The target is an IDEAL domain-containing protein from Sporosarcina, possibly just one domain of it: MEEEVNLNLGWLSGEKVEVHELIMSTEGPVMVIIIHDISPVANLHVVRLFTLMGEEENNEYFIDMEVDSFSFTNEDTAVEFADRLLTMSALEMLNMMALNKKKHEVGLLH

The starting binder is a nanobody (VHH): QVQLVESGGGLVQPGGSLRLSCAASGFTSPLSSLAWFRQAPGKEREGVSWLNIKTGLTTYVDSVKDRFTISRHNANNTVYLQMNMLKPEDTAIYYCAALEFIYSEGDVRIKIYWGQGTQVTVSS

Predicted starting complex, target first:
Amino acid sequence: MEEEVNLNLGWLSGEKVEVHELIMSTEGPVMVIIIHDISPVANLHVVRLFTLMGEEENNEYFIDMEVDSFSFTNEDTAVEFADRLLTMSALEMLNMMALNKKKHEVGLLH
Amino acid sequence: QVQLVESGGGLVQPGGSLRLSCAASGFTSPLSSLAWFRQAPGKEREGVSWLNIKTGLTTYVDSVKDRFTISRHNANNTVYLQMNMLKPEDTAIYYCAALEFIYSEGDVRIKIYWGQGTQVTVSS
């Protein structure tokens, strides 16, 4: 049996896109972390968090929706943050998203 | 062709140990994760443990934490599940799974591949 996650990169075209890692649960893959380098010149790196939608019968998984994004001006910091998402609990992630929403209101990421 | 070959299942008494292994081969794209799932009679298949390939991070469902250990040997793409202090509720068919990133022009998919399963029975 095979399962796939279908990512439509059309909305990210024109920039460097790295599928970083999956977030797993007891039911299988539930999210995917993507690192999107907007411009090498601008040194702007965005860590994007997407939910996955799958058909259990087909063992296929598709990108569903973006639930949050986090902007960085340093590539290593972006990668480090993406790796931390793999270790976060649900509560930690909810707190991070709440804090990120406040930073978007003032134009800063912590 | 992608192949996952499991071994190590069997009958064991409560408190015993078993070591499952899974040889994964035939992938043409980078793997994201290697995992063990299990399915007990009358229940849905559930994830037991998974190992992130890039970071080496290991994760366990709470019911097996501190009793099971997932590991792999990089040289031959073999993943193991060391199961200690086994309980009757651990009785299930255990499946190896591999998650592969499949890249195509302008797109990426994640495929899950499953082994055929190996029976683990814990009873006195």
């Amino acid at each position: 049996m095979e399962e796939e996650v279908n990512l439509n990169l059309g909305w990210l075209s024109g920039e460097k896109v790295e599928v970083h890692e999956l977030i797993m649960s007891t039911e299988g893959p539930v999210m995917v972390i993507i690192i999107h380098d907007i411009s090498p010149v601008a040194n702007l790196h965005v860590v994007r968090l997407f939910t996955l939608m799958g058909e259990e019968e087909n063992n296929e998984y598709f990108i569903d929706m973006e639930v949050d994004s986090f902007s960085f001006t340093n590539e290593d910091t972006a990668v480090e943050f993406a790796d931390r998402l793999l270790t976060m609990s649900a509560l930690e992630m909810l707190n991070m998203m709440a804090l990120n929403k406040k930073k978007h209101e003032v134009g800063l990421l912590h | 062709q992608v192949q996952l070959v499991e071994s190590g299942g069997g009958l064991v008494q409560p408190g015993g140990s078993l070591r499952l292994s899974c040889a994964a081969s035939g992938f043409t794209s980078p793997l994201s994760s290697l995992a063990w799932f299990r399915q007990a009679p009358g229940k849905e298949r559930e994830g037991v443990s998974w190992l992130n390939i890039k970071t080496g991070l290991t994760t366990y469902v709470d019911s097996v934490k501190d009793r099971f250990t997932i590991s792999r040997h990089n040289a031959n793409n073999t993943v193991y599940l060391q199961m200690n202090m086994l309980k009757p509720e651990d009785t299930a068919i255990y499946y190896c799974a591999a998650l592969e990133f499949i890249y195509s022009e302008g797109d990426v998919r994640i495929k899950i591949y499953w082994g055929q399963g190996t029976q683990v029975t814990v009873s006195s």

Residues are numbered sequentially along each chain, without an antibody numbering scheme. The site combines target strands, where hydrophobic Leu7, Val19 and Leu22 lie alongside acidic Glu18 and Glu21, with a helix carrying Leu86 and Thr87. Initially the binder's CDR3 loop covers the hydrophobic residues, while CDR2 reaches the acids and the helix.

All structures and binding outcomes here are computed predictions, and none is measured in an assay. Each round makes substitutions in the parent sequence, the best binder so far.

## Round 1

Problem: Do Lys111→Ile and Ile112→Arg, in CDR3, raise predicted binding?

Solution: They do, and this variant becomes the parent sequence. Lys111 has no steady contact, whereas Ile111 rests against target Glu2. Ile112 touches target Tyr61; Arg112 instead forms a salt bridge with target Glu21 and a backbone hydrogen bond with target Glu3. The pose shifts, bringing binder Thr59 to target Asp83 and breaking binder Ser32's bond to Glu21. A positive charge plausibly suits this acidic surface, though neither substitution is tested alone.

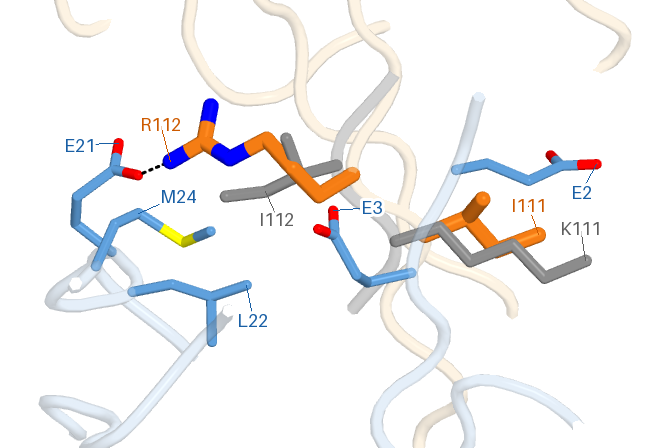
Ile112→Arg and Lys111→Ile near target Glu2, Glu3 and Glu21, with the old binder laid onto the new pose, old side chains gray, new ones orange and target residues blue. These views use one predicted model apiece and draw its polar contacts as dashes; the text follows the consensus of the predictions, so the two can differ.

## Round 2

Problem: What do Leu99→Phe, Val108→Pro, Arg109→Val and Tyr113→Met, all in CDR3, mean for predicted binding?

Solution: Greatly reduced binding, with no reliable pose. In the parent sequence, Val108 bonds backbone to backbone with target Leu7, and Arg109 pairs with target Glu4. Proline lacks a backbone NH and valine lacks a charge, so both links may suffer. Leu99's packing on target Glu21 and Leu22, and Tyr113's on Glu2, could also be disturbed.

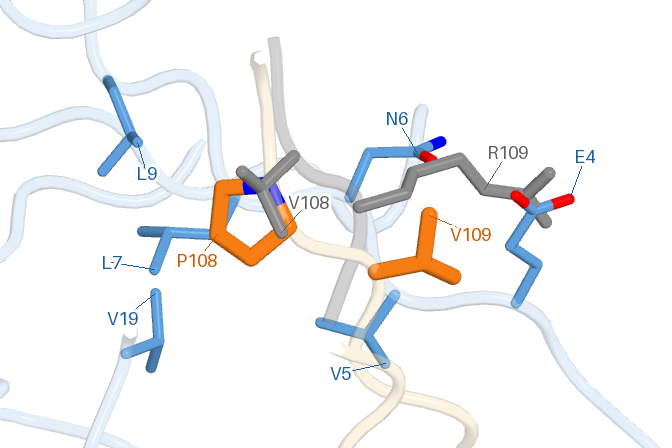
Val108→Pro and Arg109→Val near target Glu4, Leu7 and Val19.

## Round 3

Problem: Are the CDR3 substitutions Asp107→Ala, Ile110→Val, Ile111→Leu and Tyr113→Asn a predicted help, a hindrance, or neither?

Solution: A severe hindrance, and the binder cannot be placed with confidence. Ile110 nestles among target Val5, Leu7, Val19 and Leu22, a hydrophobic cluster that the smaller valine may underfill. The other substitutions alter residues touching target Asn8 and Glu2, so the blame cannot be assigned.

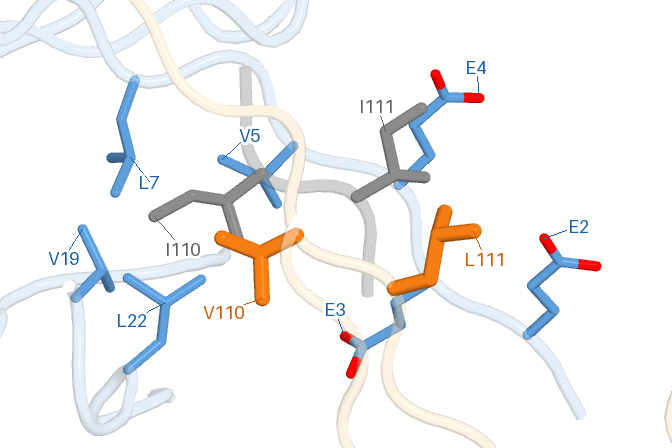
Ile110→Val and Ile111→Leu with target Glu2, Val5, Leu7, Val19 and Leu22.

## Round 4

Problem: Do Lys54→Ser in CDR2 and Phe101→Leu, Asp107→Gly and Arg112→Gly in CDR3 impair predicted binding?

Solution: Yes, badly, leaving no dependable pose. Lys54 and Arg112 form salt bridges with target Glu18 and Glu21, which serine and glycine cannot replace. The glycines may also loosen CDR3. Any effect of changing Phe101, on target Val19, or Asp107, on target Asn8, is masked.

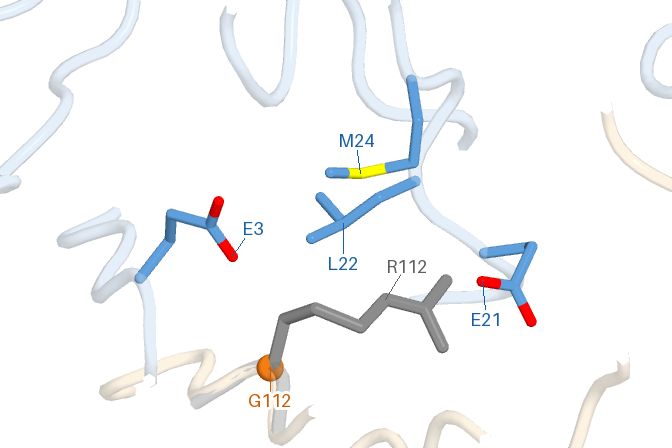
Arg112→Gly near target Glu3 and Glu21, with the variant laid onto the earlier design's pose.

## Round 5

Problem: True or false: with Thr59→His in CDR2 and Gly106→Gln in CDR3, the binder is predicted to bind less tightly than the parent sequence?

Solution: True, it is predicted to bind less tightly. His59 keeps threonine's hydrogen bond to target Asp83 and also touches target Glu80. Gln106 keeps glycine's backbone bond to target Leu9 and adds packing on Ser13. These contacts do not explain the decline: touching more of the target need not improve a design.

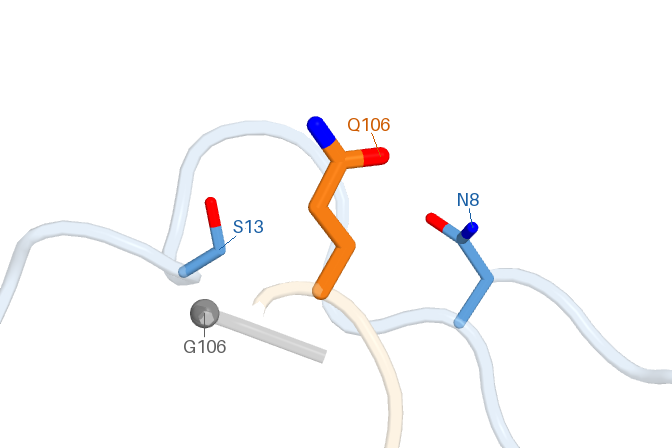
Gly106→Gln beside target Asn8 and Ser13.

## Round 6

Problem: Do Arg109→Ser, Ile110→Ala, Ile111→Arg and Arg112→Leu raise predicted binding?

Solution: They don't; they lower it sharply, and the pose is unresolved. This CDR3 stretch loses the charges that pair with target Glu4 and Glu21, along with most of the side chain that fills the hydrophobic cluster. Arg111, replacing a residue that touches target Glu2, evidently does not compensate, suggesting that the placement of a charge matters.

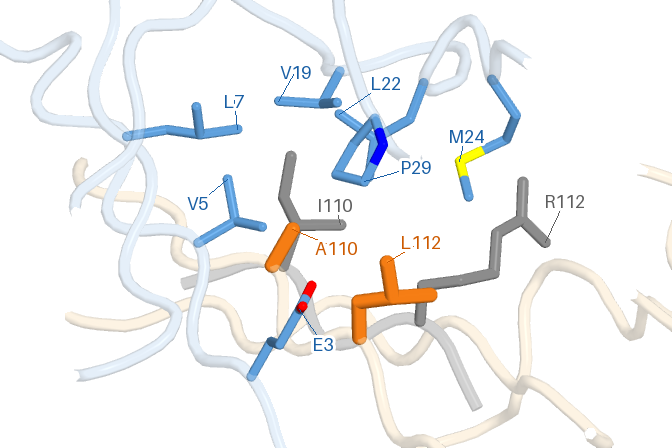
Ile110→Ala and Arg112→Leu with target Glu3, Val5, Val19 and Leu22.

## Round 7

Problem: How would you summarise the predicted effect of Leu57→Glu in CDR2 with Val108→Met in CDR3?

Solution: Much weaker binding, without a trustworthy pose. Leu57 only grazes target Val79 and Asp83, and a glutamate there could be repelled by the aspartate. Methionine is longer than Val108 and may fit poorly against target Val19. Either could be responsible.

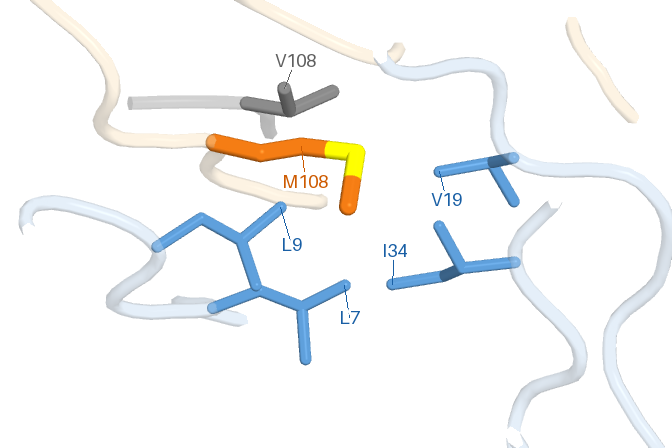
Val108→Met near target Leu7, Leu9 and Val19.

## Round 8

Problem: What is your verdict on Arg109→Tyr with Ile110→Leu in CDR3: help, hindrance or neither?

Solution: A large predicted hindrance, with no convincing placement of the binder. Tyrosine cannot reproduce Arg109's salt bridge to target Glu4. Leucine matches isoleucine in size but branches differently, so it may sit less well against target Val5, Leu7, Val19 and Leu22.

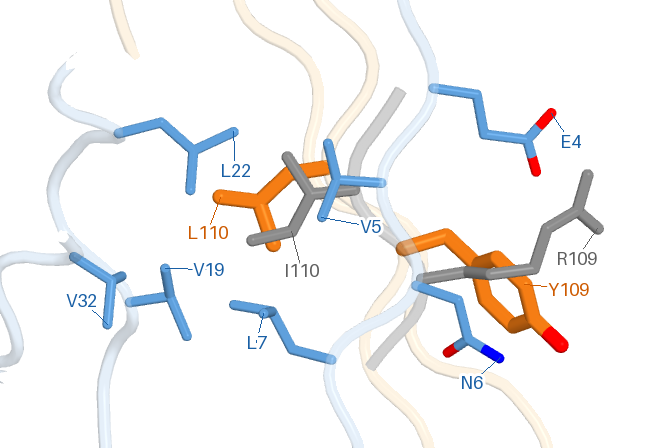
Ile110→Leu and Arg109→Tyr with target Glu4, Val5, Leu7 and Leu22.

## Round 9

Problem: Do Leu57→Phe in CDR2 and Ile111→His in CDR3 impair predicted binding?

Solution: Yes, it is heavily impaired. Where Leu57 brushes the target helix, Phe57 lies against its Asp76, Val79 and Glu80. His111 trades isoleucine's contact with target Glu2 for packing and a hydrogen bond on Glu4. A large nonpolar ring may be ill suited among acids, but the contacts alone do not account for such a drop.

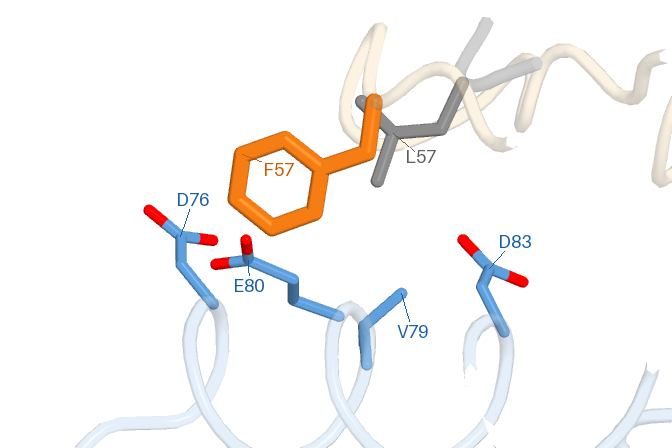
Leu57→Phe near target Asp76, Val79, Glu80 and Asp83.

## Round 10

Problem: True or false: Thr59→Gln in CDR2 with Arg112→Tyr in CDR3 loosens predicted binding?

Solution: True, and by a wide margin, with no firm pose emerging. Tyrosine removes the charge that Arg112 offers target Glu21, a likely cost. Glutamine can form hydrogen bonds, but may be too long to meet target Asp83 as Thr59 does.

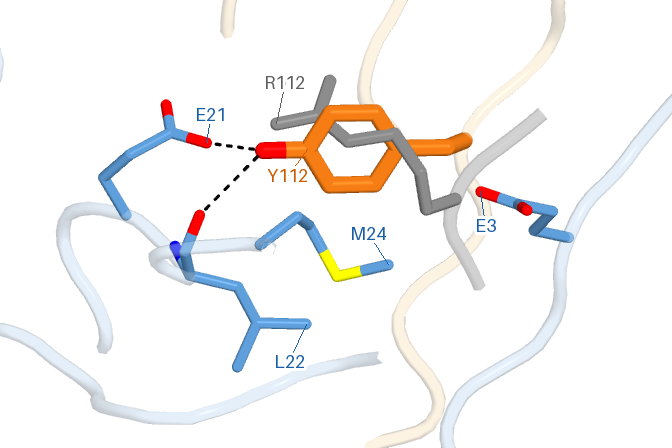
Arg112→Tyr near target Glu3, Glu21 and Leu22.

## Round 11

Problem: Do Asp107→Tyr and Val108→Asp, in CDR3, raise predicted binding?

Solution: They do, and both enter the parent sequence. Asp107 touches target Asn8, while Tyr107 finds no steady partner. Asp108 keeps valine's backbone bond to target Leu7 and packs against that residue instead of Val19. Elsewhere, binder Ser33 and Lys54 settle against target Glu21 and Glu18, and binder Gly106 loses its bond to target Leu9. The local contacts offer no clear reason for the gain.

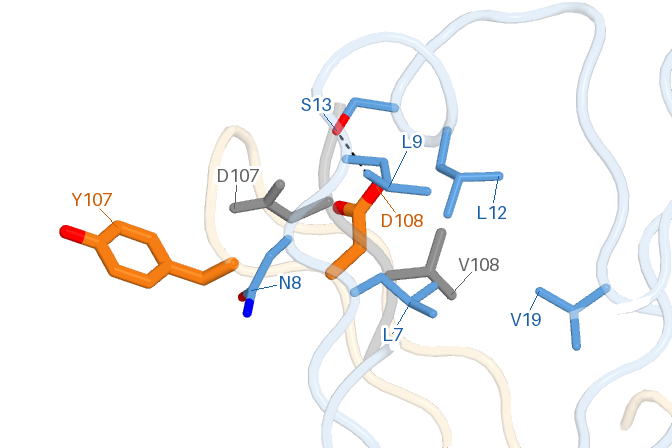
Val108→Asp and Asp107→Tyr with target Leu7, Asn8 and Val19.

## Round 12

Problem: What is the predicted consequence of Asn52→Ser and Thr59→Asn in CDR2, with Phe101→Trp and Asp108→Val in CDR3?

Solution: Greatly reduced binding and an uncertain pose. Tryptophan may be too bulky where Phe101 meets target Leu7 and Val19, and asparagine may disturb Thr59's hydrogen bond to target Asp83. Asn52 hardly reaches target His20, and Val108 has already supported the backbone bond to Leu7, so those substitutions are less obvious suspects.

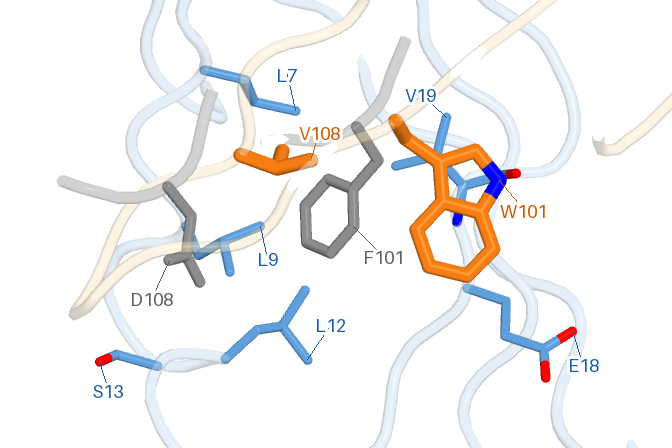
Asp108→Val and Phe101→Trp near target Leu7, Leu9 and Val19.

## Round 13

Problem: Are Ser33→Trp in CDR1 and Ile110→Trp in CDR3 a predicted help, a hindrance, or neither?

Solution: A major hindrance. Trp33 bonds to the backbone of target His20, giving up serine's hydrogen bond to Glu21. Trp110 keeps the backbone bond to target Val5, but leaves Leu7 and Val19 and touches Glu3 and Glu21. The pose shifts, and binder Phe37, Glu44 and Trp50 lose contacts. The large rings probably push the binder out of its snug fit.

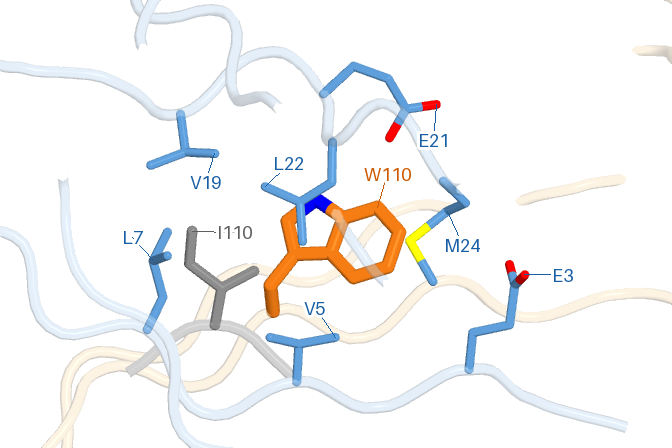
Ile110→Trp among target Glu3, Val5, Leu7, Val19, Glu21 and Leu22.

## Round 14

Problem: Do Leu57→Ser in CDR2 and Phe101→Leu, Tyr107→Gly and Asp108→Val in CDR3 impair predicted binding?

Solution: No; it is left about the same, and the parent sequence stays. Ser57 exchanges packing on target Val79 for a hydrogen bond to Asp83. Leu101 keeps target Val19 but loses Leu7. Gly107 skims the target, replacing a tyrosine with no steady contact, and Val108 retains the backbone bond to Leu7 while reaching Leu9. Binder Ser33 lets go of target Glu21. These positions seem tolerant, although gains and losses may cancel.

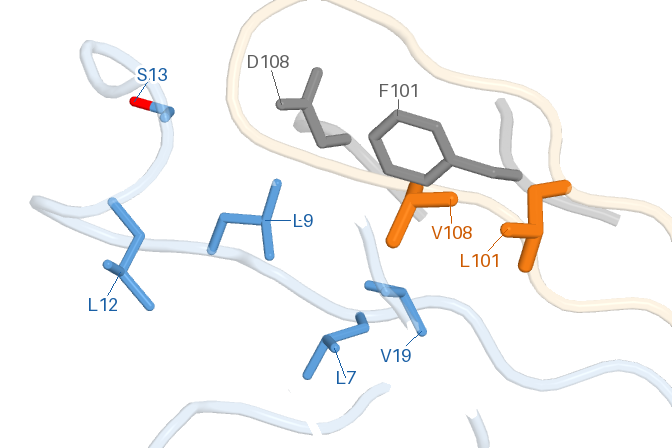
Asp108→Val and Phe101→Leu with target Leu7, Leu9 and Val19.

## Round 15

Problem: True or false: Lys54→Ser in CDR2 with Ile111→Thr in CDR3 weakens predicted binding?

Solution: True, it falls steeply, and no pose stands out. As in round 4, serine removes the long, charged side chain that pairs with target Glu18. That points to position 54, though the smaller, polar threonine may also weaken Ile111's packing on target Glu2.

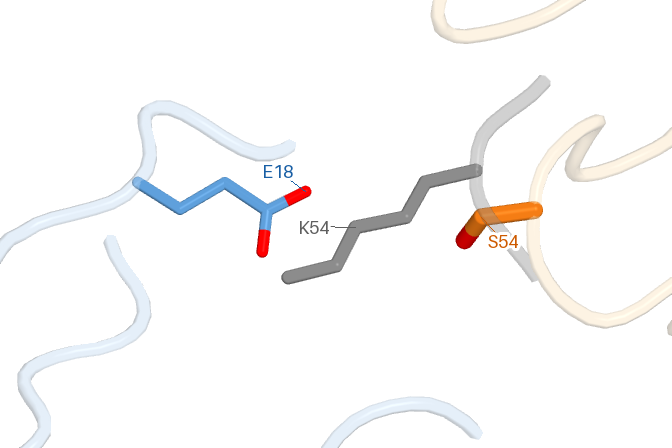
Lys54→Ser beside target Glu18.

## Round 16

Problem: Do Tyr103→Trp and Arg109→Asn, in CDR3, raise predicted binding?

Solution: They don't; they lower it greatly, leaving the pose in doubt. Tyr103 has no steady contact to lose, although a larger ring could reshape the loop. Arg109 both packs against target Glu4 and forms a salt bridge with it, so the short, neutral asparagine is the likelier cause.

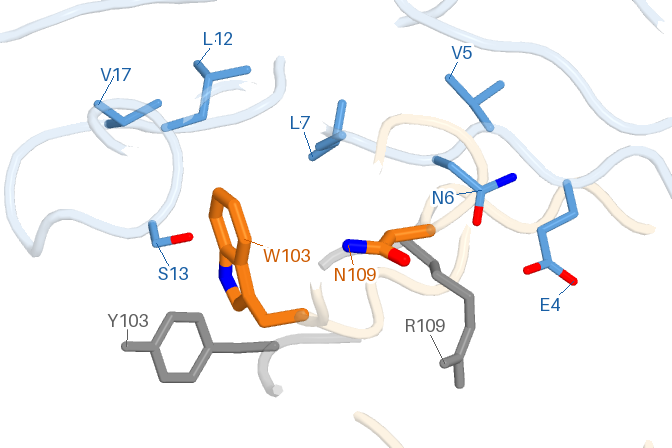
Arg109→Asn and Tyr103→Trp near target Glu4, Leu7 and Leu12, with the variant laid onto the earlier design's pose.

## Round 17

Problem: What do Lys54→Arg and Leu57→Thr in CDR2, with Phe101→Leu and Arg109→Lys in CDR3, mean for predicted binding?

Solution: Enhanced binding, and all are carried forward. Arg54 keeps the salt bridge to target Glu18 and adds one to Glu75. Thr57 swaps packing on target Val79 for a hydrogen bond to Asp83. Leu101 holds target Val19 while releasing Leu7, and Lys109 preserves the pairing with target Glu4. Binder Ser32 and Asn52 also gain hydrogen bonds around target His20. Round 14 has similar changes at 57 and 101 without a gain, which hints at Arg54's wider reach but does not isolate it.

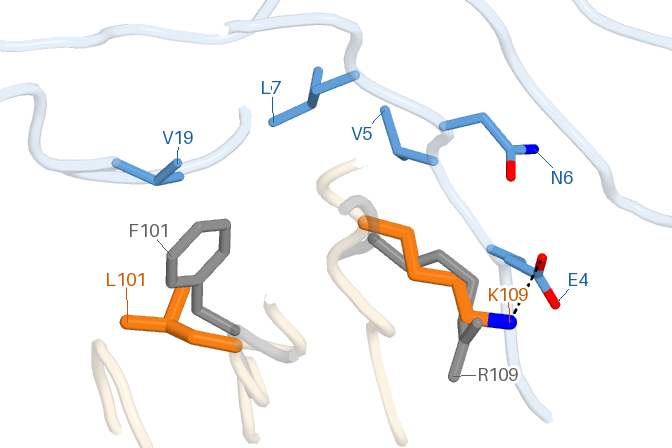
Arg109→Lys and Phe101→Leu with target Glu4, Leu7 and Val19.

## Round 18

Problem: Do Ser32→Thr in CDR1 and Asp108→Tyr, Ile111→Phe and Tyr113→Phe in CDR3 help predicted binding, hinder it, or neither?

Solution: They hinder it strongly, and no credible pose results. Ser32 bonds to the backbone of target Val19 and His20, where an extra methyl group may not fit. Rings at 108 and 111 could crowd the stretch running from target Leu7 to Glu2, while Tyr113, also against Glu2, loses its hydroxyl. These effects cannot be separated.

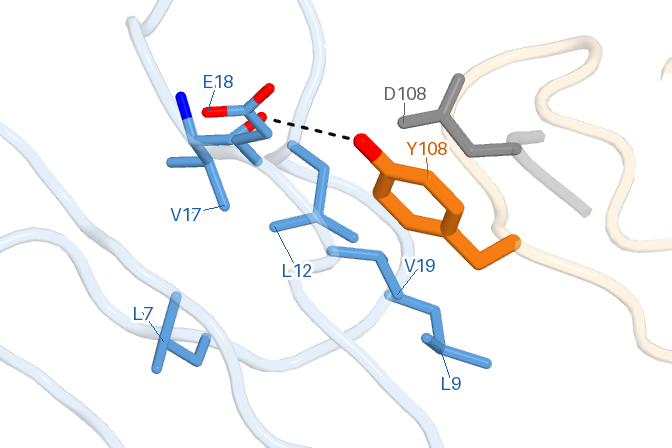
Asp108→Tyr near target Leu7, Leu9 and Val19.

## What the predictions favor

The best design comes from round 17 and combines the substitutions of rounds 1, 11 and 17. It has a confidently modelled interface and is predicted to bind far better than the start: QVQLVESGGGLVQPGGSLRLSCAASGFTSPLSSLAWFRQAPGKEREGVSWLNIRTGTTTYVDSVKDRFTISRHNANNTVYLQMNMLKPEDTAIYYCAALELIYSEGYDKIIRYWGQGTQVTVSS

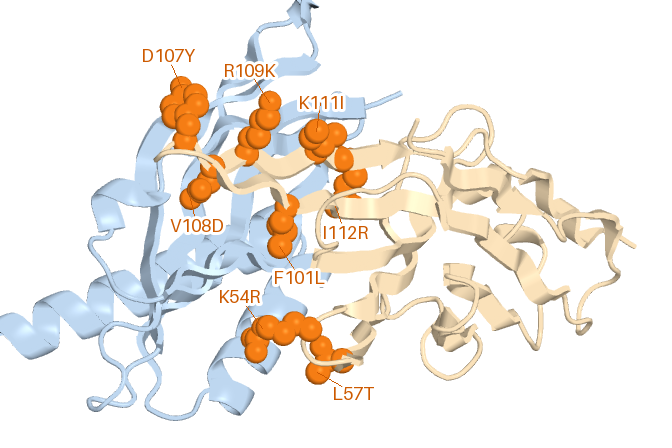
The whole final complex, with the target pale blue, the binder pale orange and side chains that differ from the start as orange spheres.

Because substitutions always come in groups, these preferences are inferences. The predictions favor a CDR3 that runs along the target's N-terminal strand, with binder residues 108, 110, 112 and 114 bonding backbone to backbone with target Leu7, Val5, Glu3 and Met1. Binder Ile110 fills the hydrophobic patch of target Val5, Val19 and Leu22, supported by leucines at binder positions 99 and 101. Every variant replacing Ile110 or Ile111 fares much worse.

Around that core, the target's acids favor long, positive side chains on the binder: arginine or lysine at 54 for Glu18, with arginine also reaching Glu75; either at 109 for Glu4; and arginine at 112 for Glu21. Small hydroxyl-bearing residues suit the polar contacts, with binder Thr57 and Thr59 facing target Asp83, and binder Ser32 and Ser33 meeting target residues 19 to 21. Binder positions 107 and 108 allow more variety, with valine and aspartate both serving at 108.

The predictions argue against neutralising those positive charges, resizing Ile110, placing an acid or a large ring at binder position 57, and putting proline or bulky rings where the two backbones pair.